# Sequence changes in a nanobody against a helix-turn-helix regulator

The target, a helix-turn-helix transcriptional regulator from the Terrabacteria group (possibly one domain of it): MKTRIRELRRFYGYNQTELARSIGKTMQAVSKYELDQVEPNIATLIKMANLFNVTIDYLVKRSDYINVNSTK

The starting binder, a nanobody (VHH): QVQLVESGGGLVQPGGSLRLSCAASGFTFSNYMMTWVRQAPGKGPEWIADINNGFPRYRDDSTKGRFTISRDNAKNTLYLQMTSLKPEDTALYYCTAKSPGYGGRPEDLEYRGPGTQVTVSS

Structure prediction before any mutation:
């Protein structure tokens, strides 16, 4: 599953350790998510979507729209 | 039009407390990571803390021990509660707002306020 995890992490200026702490995972787990070696579970995707203020669809590249509001 | 307006600064004695506010308008506040930055005379800007959807980060443990960043999305307002203030905290404090953009196009949208002066002097 391809994701925007690395892109959004870098945009907000988080290192992998900071992201891991924010979502209750290890830095190694975050590294594996970014390399598409392990898929995050749904609970982890929800935490990341909330942290980054994006939809899950955007996070997992199902949508090209951030789409957190109805206005463009 | 985007506006960020800081308030709550002033003159305070060492050991004192201040609560800074940053009132936001012209954008969807809840979609933005909010940051406090300070700049003392003759020095470069110093990042203090940020908060994204309830997840605060602080520059270091000393800052975390004395300062608390928070936000109220219903009031479109960012806060910095400062305690145990020291003369070294004297600076212009301003807020910034950052979002990954709209419509799937990543834009580096960053807005700044004019700042509020904090002066800590005996």
């Amino acid at each position: 599953m391809k994701t925007r995890i690395r892109e959004l992490r870098r945009f907000y200026g988080y290192n992998q350790t900071e992201l891991a702490r924010s979502i209750g995972k290890t830095m190694q787990a975050v590294s594996k998510y970014e390399l598409d070696q392990v898929e995050p579970n749904i609970a982890t995707l929800i935490k990341m979507a909330n942290l980054f203020n994006v939809t899950i669809d955007y996070l997992v590249k199902r949508s090209d729209y951030i789409n957190v509001n109805s206005t463009k | 039009q985007v506006q960020l307006v800081e308030s709550g600064g002033g003159l305070v004695q060492p050991g004192g407390s201040l609560r800074l506010s940053c009132a936001a308008s012209g954008f969807t506040f809840s979609n933005y990571m909010m940051t406090w930055v300070r700049q003392a005379p003759g020095k470069g800007p110093e990042w203090i803390a940020d908060i994204n959807n309830g997840f605060p980060r602080y520059r270091d443990d000393s800052t975390k021990g004395r300062f608390t960043i928070s936000r109220d999305n219903a009031k479109n307002t960012l806060y910095l509660q400062m305690t145990s203030l020291k003369p070294e905290d004297t600076a212009l404090y301003y807020c910034t707002a950052k979002s990954p953009g709209y419509g799937g196009r990543p834009e580096d949208l960053e807005y700044r306020g004019p700042g509020t002066q904090v002066t800590v002097s005996s």

The target site includes helical residues E7, L8, F11, Y12, E18, N50, L51, F52 and Y58, along with loop residues such as R4, G13, Y14, N53 and D64 to N67. Numbering runs sequentially along each chain and follows no antibody scheme. All complexes here are modeled, and the binding outcomes are predictions drawn from them, not measurements.

1. Do the CDR2 mutations N52V and R57F strengthen or weaken the complex? They are predicted to weaken it. Two polar side chains become hydrophobic, but neither the start nor the variant can be placed reliably on the target, so contacts offer no explanation. The starting design stays.

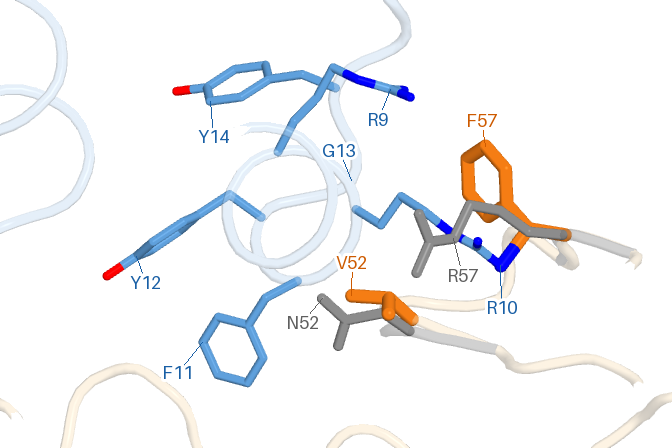
N52V and R57F near target F11, Y12 and Y14, with the old binder laid onto the new pose, old side chains gray, new ones orange and target residues blue. Throughout, dashed lines are the polar contacts of just the one model drawn; the text goes by what most predictions agree on, which may be fewer bonds.

2. Would G104L in CDR3 be a step backward for this binder? Yes, predicted binding worsens. Leucine adds bulk and restricts the backbone, but with both poses uncertain, the cause is unclear. The mutation is dropped.

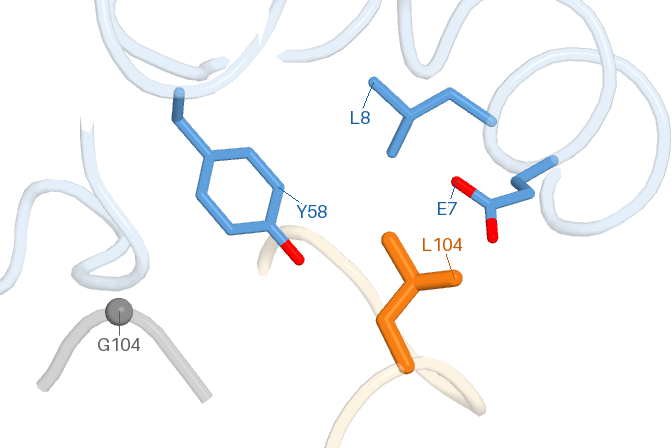
G104L near target E7, L8 and Y58, with the old binder laid onto the new pose.

3. Relative to the start, is the Y32F variant a tighter or a looser binder? Tighter, by prediction. This CDR1 ring loses its hydroxyl, and the binder now has a defined pose. Its F32 only grazes target N53, so direct contact hardly explains the gain. This becomes the best design so far.

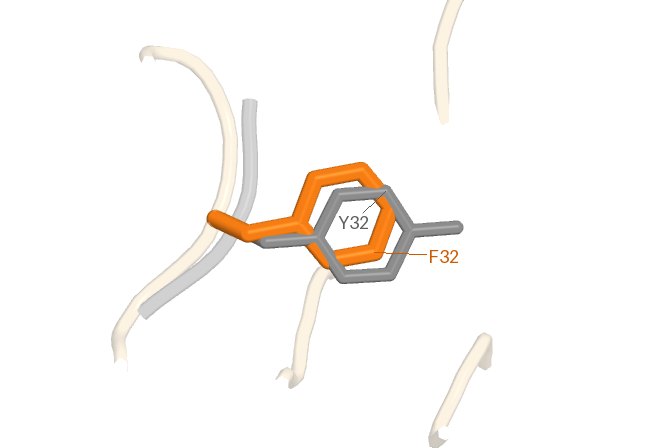
Y32F, with no target residue close enough to be drawn.

4. With Y32F in place, does G104L strengthen or weaken the complex? It greatly weakens the modeled complex. Binder G104 makes a backbone-to-backbone hydrogen bond with target I66, whereas the variant has no reliable pose. In this arrangement of the loop, leucine may obstruct that close approach. Glycine stays.

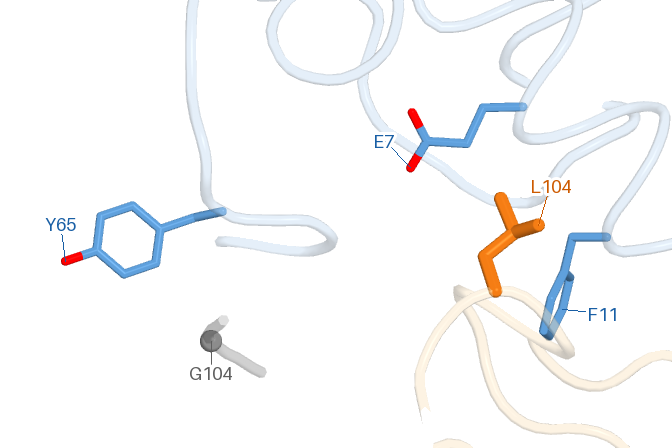
G104L laid onto the earlier pose, near target E7, F11 and Y65.

5. Would G104L together with P106R be a setback? Yes, predicted binding is far worse. Besides changing the glycine bonded to target I66, this removes a proline that rests against target Y58 and I66. The variant's placement is uncertain, and neither mutation is kept.

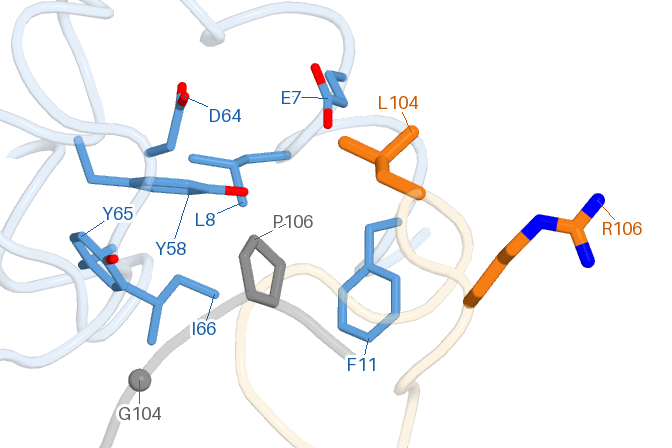
G104L and P106R laid onto the earlier pose, near target F11, Y58, Y65 and I66.

6. Against the best design so far, is the variant with P106R and D108P tighter or looser? It is computed to be tighter. Binder P108 lies against target F11, as the aspartate does, and a nonpolar ring may suit that aromatic surface better than a carboxylate. Binder R106 gives up the proline's packing and sits near the similarly positive target R4, which suggests no benefit. Neither mutation is tested alone, so the credit stays with the pair, and both are carried forward.

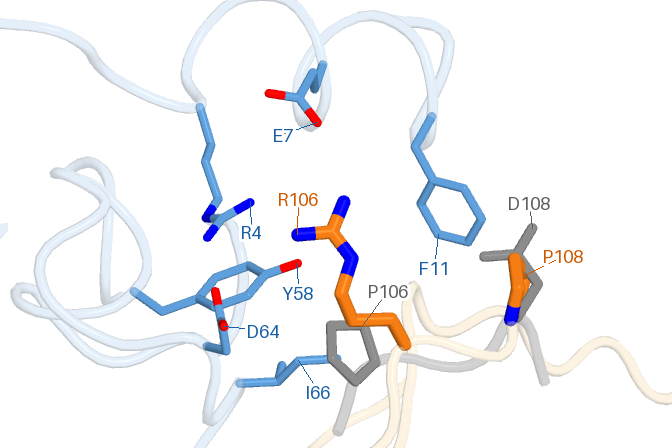
P106R and D108P with target R4, E7, F11, Y58, D64 and I66.

7. Does K98M in CDR3 make the complex stronger or weaker? Much weaker, in the prediction. Binder K98 both leans on target F11 and hydrogen-bonds to its backbone. Methionine offers a long chain but cannot donate that bond, which may be why no clear pose remains. Lysine stays.

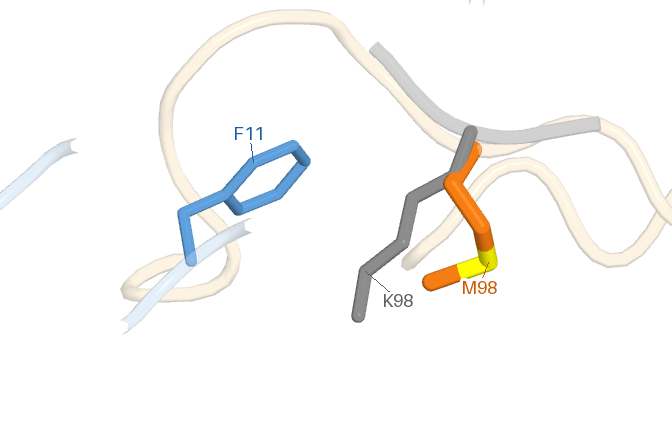
K98M laid onto the earlier pose, beside target F11.

8. Would R57F with R106V move the binder backward? Yes, expected affinity falls. Binder R57 hydrogen-bonds to the backbone of target Y12 and G13, packs against Y14 and E18, and forms a salt bridge with E18. Phenylalanine offers only packing, on target Y14, E18 and S22, while binder V106 finds no lasting partner. The pose shifts: binder N53 meets target N53, binder R59 bonds to the backbone of target G13, and binder F55 leaves target S22. The new contacts apparently fail to repay the lost polar ones, and the pair is dropped.

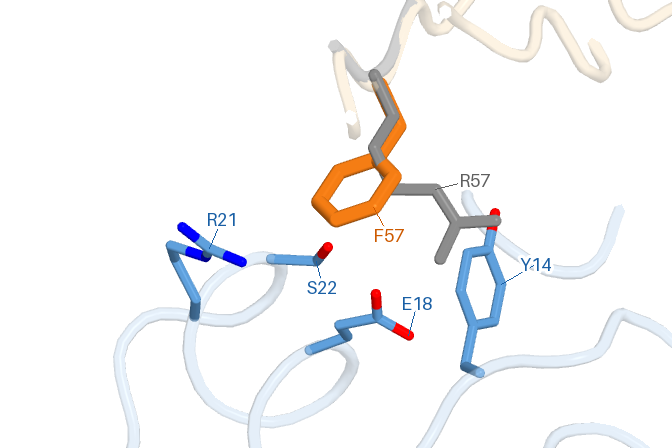
R57F near target Y14, E18, R21 and S22, with the old binder laid onto the new pose.

9. Is the variant with S99M and G103Y a tighter or a looser binder than the best design so far? Far looser, as modeled. Binder S99 only brushes target F11, but binder G103 pairs its backbone with that of target I66. Larger side chains may crowd this part of CDR3, though the variant's pose is unresolved and either mutation could be responsible. Both are discarded.

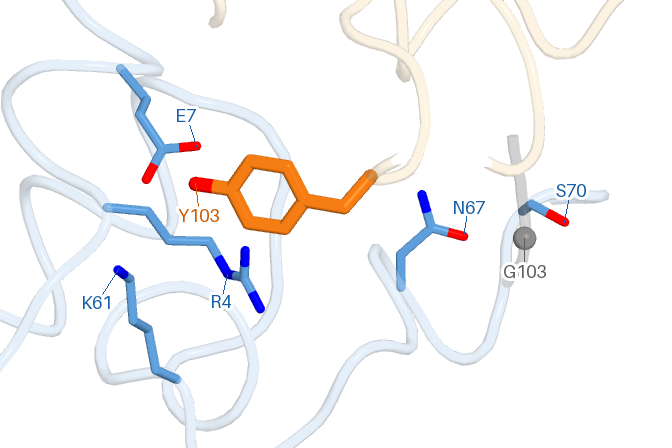
G103Y laid onto the earlier pose, near target R4, E7, K61, N67 and S70.

10. Does K98L strengthen or weaken the complex? It weakens predicted binding sharply. Like methionine, leucine cannot make lysine's hydrogen bond to the backbone of target F11, and the pose again becomes unreliable. Hydrophobic packing alone seems insufficient here, so lysine remains.

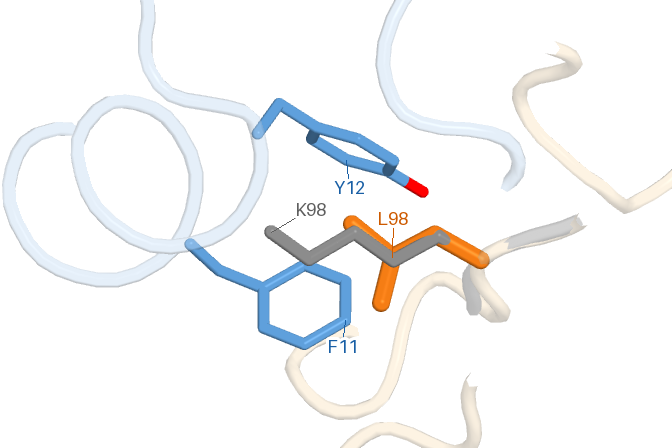
K98L laid onto the earlier pose, beside target F11 and Y12.

11. Would N52F with R106W be a step backward? Yes, a large one in computed binding. Binder N52 nestles against target L51 and hydrogen-bonds both to its backbone and to target N53, bonds that a phenyl ring cannot make. Tryptophan removes the positive charge near target R4 but adds bulk. The variant has no dependable pose, the two effects cannot be separated, and neither mutation is kept.

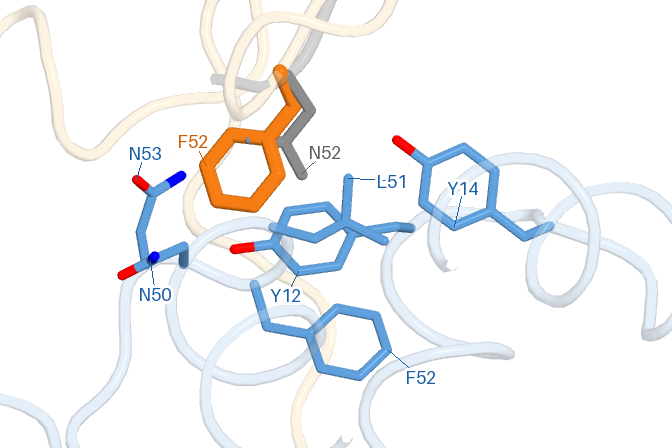
N52F laid onto the earlier pose, near target Y12, Y14 and N50 to N53.

12. Is the variant with N52L alone tighter or looser than the best design so far? It is predicted to be much looser. Leucine is close to asparagine in size, yet the binder loses its defined placement. This points to the hydrogen bonds with target L51 and N53 as the likely value of binder N52, which stays.

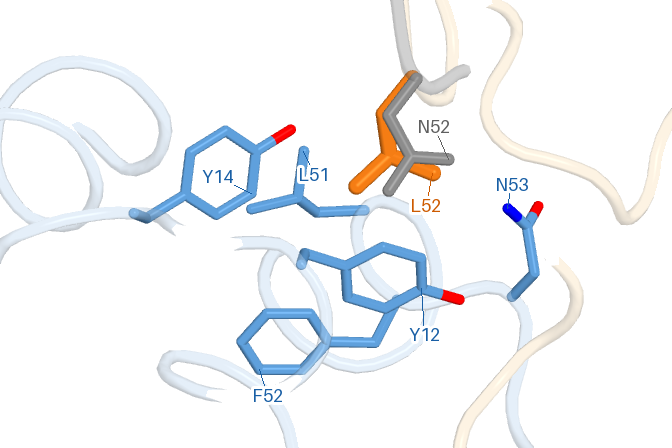
N52L laid onto the earlier pose, near target Y12, Y14, L51, F52 and N53.

13. Do N31R and N53G strengthen or weaken the complex? They greatly weaken it in the model. Binder N31 makes only glancing contact with target N53, while the binder's own N53 hydrogen-bonds to the backbone of target N50. Losing that bond could unsettle CDR2, but the arginine may also contribute, and there is no trustworthy pose to check. Both are dropped.

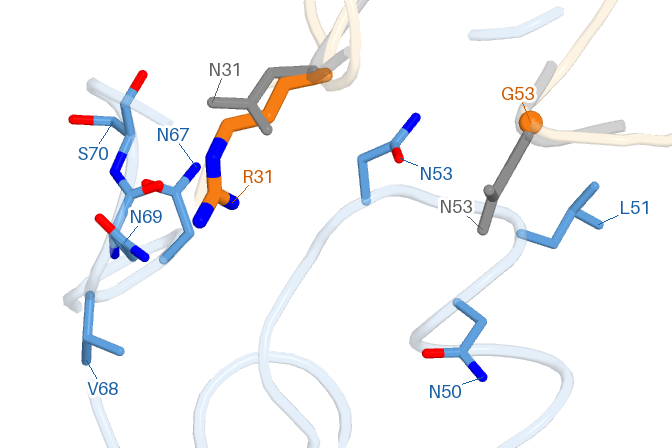
N31R and N53G laid onto the earlier pose, near target N50, L51, N53 and N67 to S70.

14. Would N31K with Y102P set the binder back? Yes, predicted binding worsens. Binder N31 and Y102 scarcely reach target N53 and I66, respectively, so lost contacts explain little. The variant's pose is uncertain, perhaps because proline distorts CDR3 beside binder G103. The best design so far is unchanged.

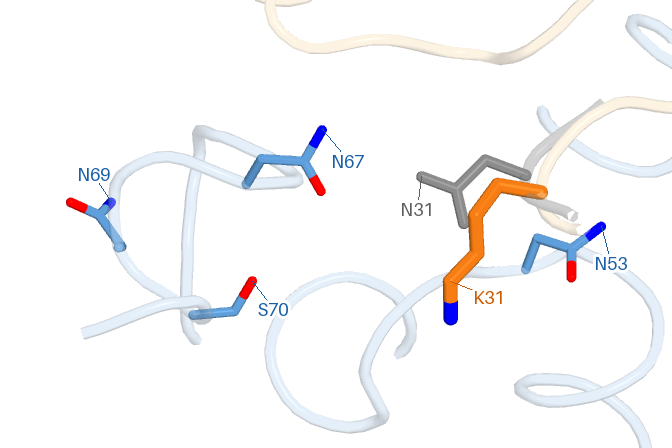
N31K with target N53, N67, N69 and S70.

15. Is the variant with R57E and G104R a tighter or a looser binder? Far looser, by prediction. Glutamate would turn the salt bridge with target E18 into a meeting of negative charges and forfeit the bonds to the backbone of target Y12 and G13. Arginine adds bulk and charge where binder G104 skims target D64 to I66. Charge reversal is a plausible cause, but it is not isolated and no clear pose emerges. Neither mutation is kept.

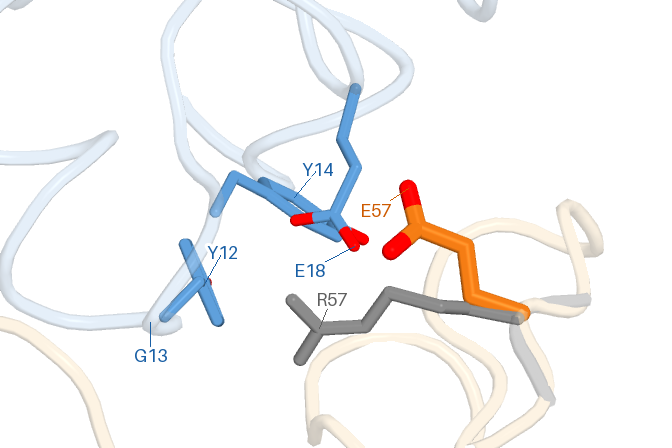
R57E laid onto the earlier pose, near target Y12, G13, Y14 and E18.

16. Do F55M and G104L strengthen or weaken the complex? They greatly strengthen it in the prediction. Binder L104 packs against target D64 and Y65, which glycine hardly reaches, and binder R106 gains packing on target Y58 and I66. There are losses too: binder M55 lacks the phenylalanine's contacts with target S22 and L51, and binder R57 and P100 stop packing on target E18 and Y12, respectively. Unlike in steps 4 and 5, the backbone bond to target I66 already comes from binder G103, which may free position 104 to carry a side chain. F55M could also contribute, and both mutations are kept.

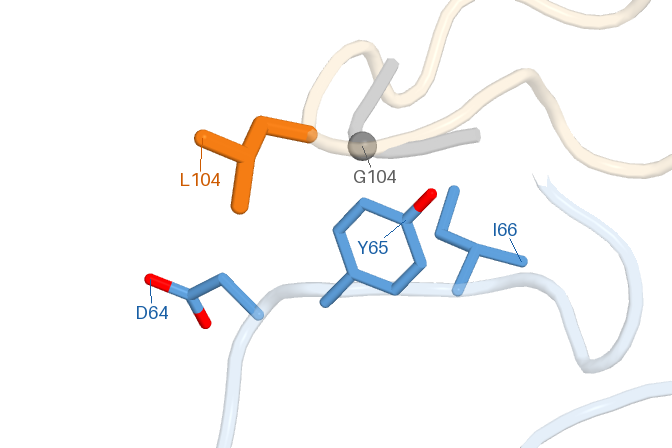
G104L with target D64, Y65 and I66.

The best design overall carries Y32F, F55M, G104L, P106R and D108P: QVQLVESGGGLVQPGGSLRLSCAASGFTFSNFMMTWVRQAPGKGPEWIADINNGMPRYRDDSTKGRFTISRDNAKNTLYLQMTSLKPEDTALYYCTAKSPGYGLRREPLEYRGPGTQVTVSS

It is predicted to bind far better than the start, and its interface is modeled with moderate confidence.

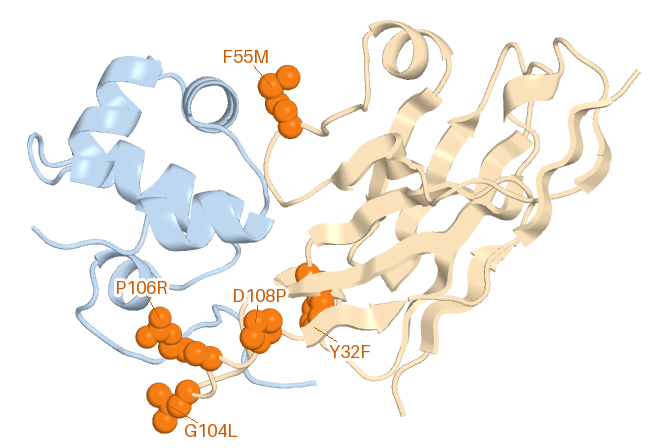
The whole final complex, with the target pale blue, the binder pale orange and side chains that differ from the start as orange spheres.

For this target, the predictions favor polar binder side chains that bond to the target's backbone: asparagine at 52 and 53 for target L51 and N50, lysine at 98 for target F11, and arginine at 57 for target Y12 and G13, with a salt bridge to E18. Around these they favor nonpolar packing, with binder M33 on target Y12, binder P100 on target L8 and F11, and binder P108 on target F11. Phenylalanine is preferred to tyrosine at binder position 32, for unclear reasons.

Along target D64 to N67, the favored CDR3 hydrogen-bonds through the backbone of G101 and G103 and packs through L104. Binder R106 bonds to target Y58 and forms a salt bridge with target E7, despite the nearby target R4.

The predictions argue against hydrophobic replacements at binder positions 52 and 98. Paired mutations also warn, less firmly, against replacing R57 or N53, adding bulk at 99 and 103, or putting proline at 102. Leucine at 104 is favored only alongside M55, R106 and P108, so judge it within the design that carries it.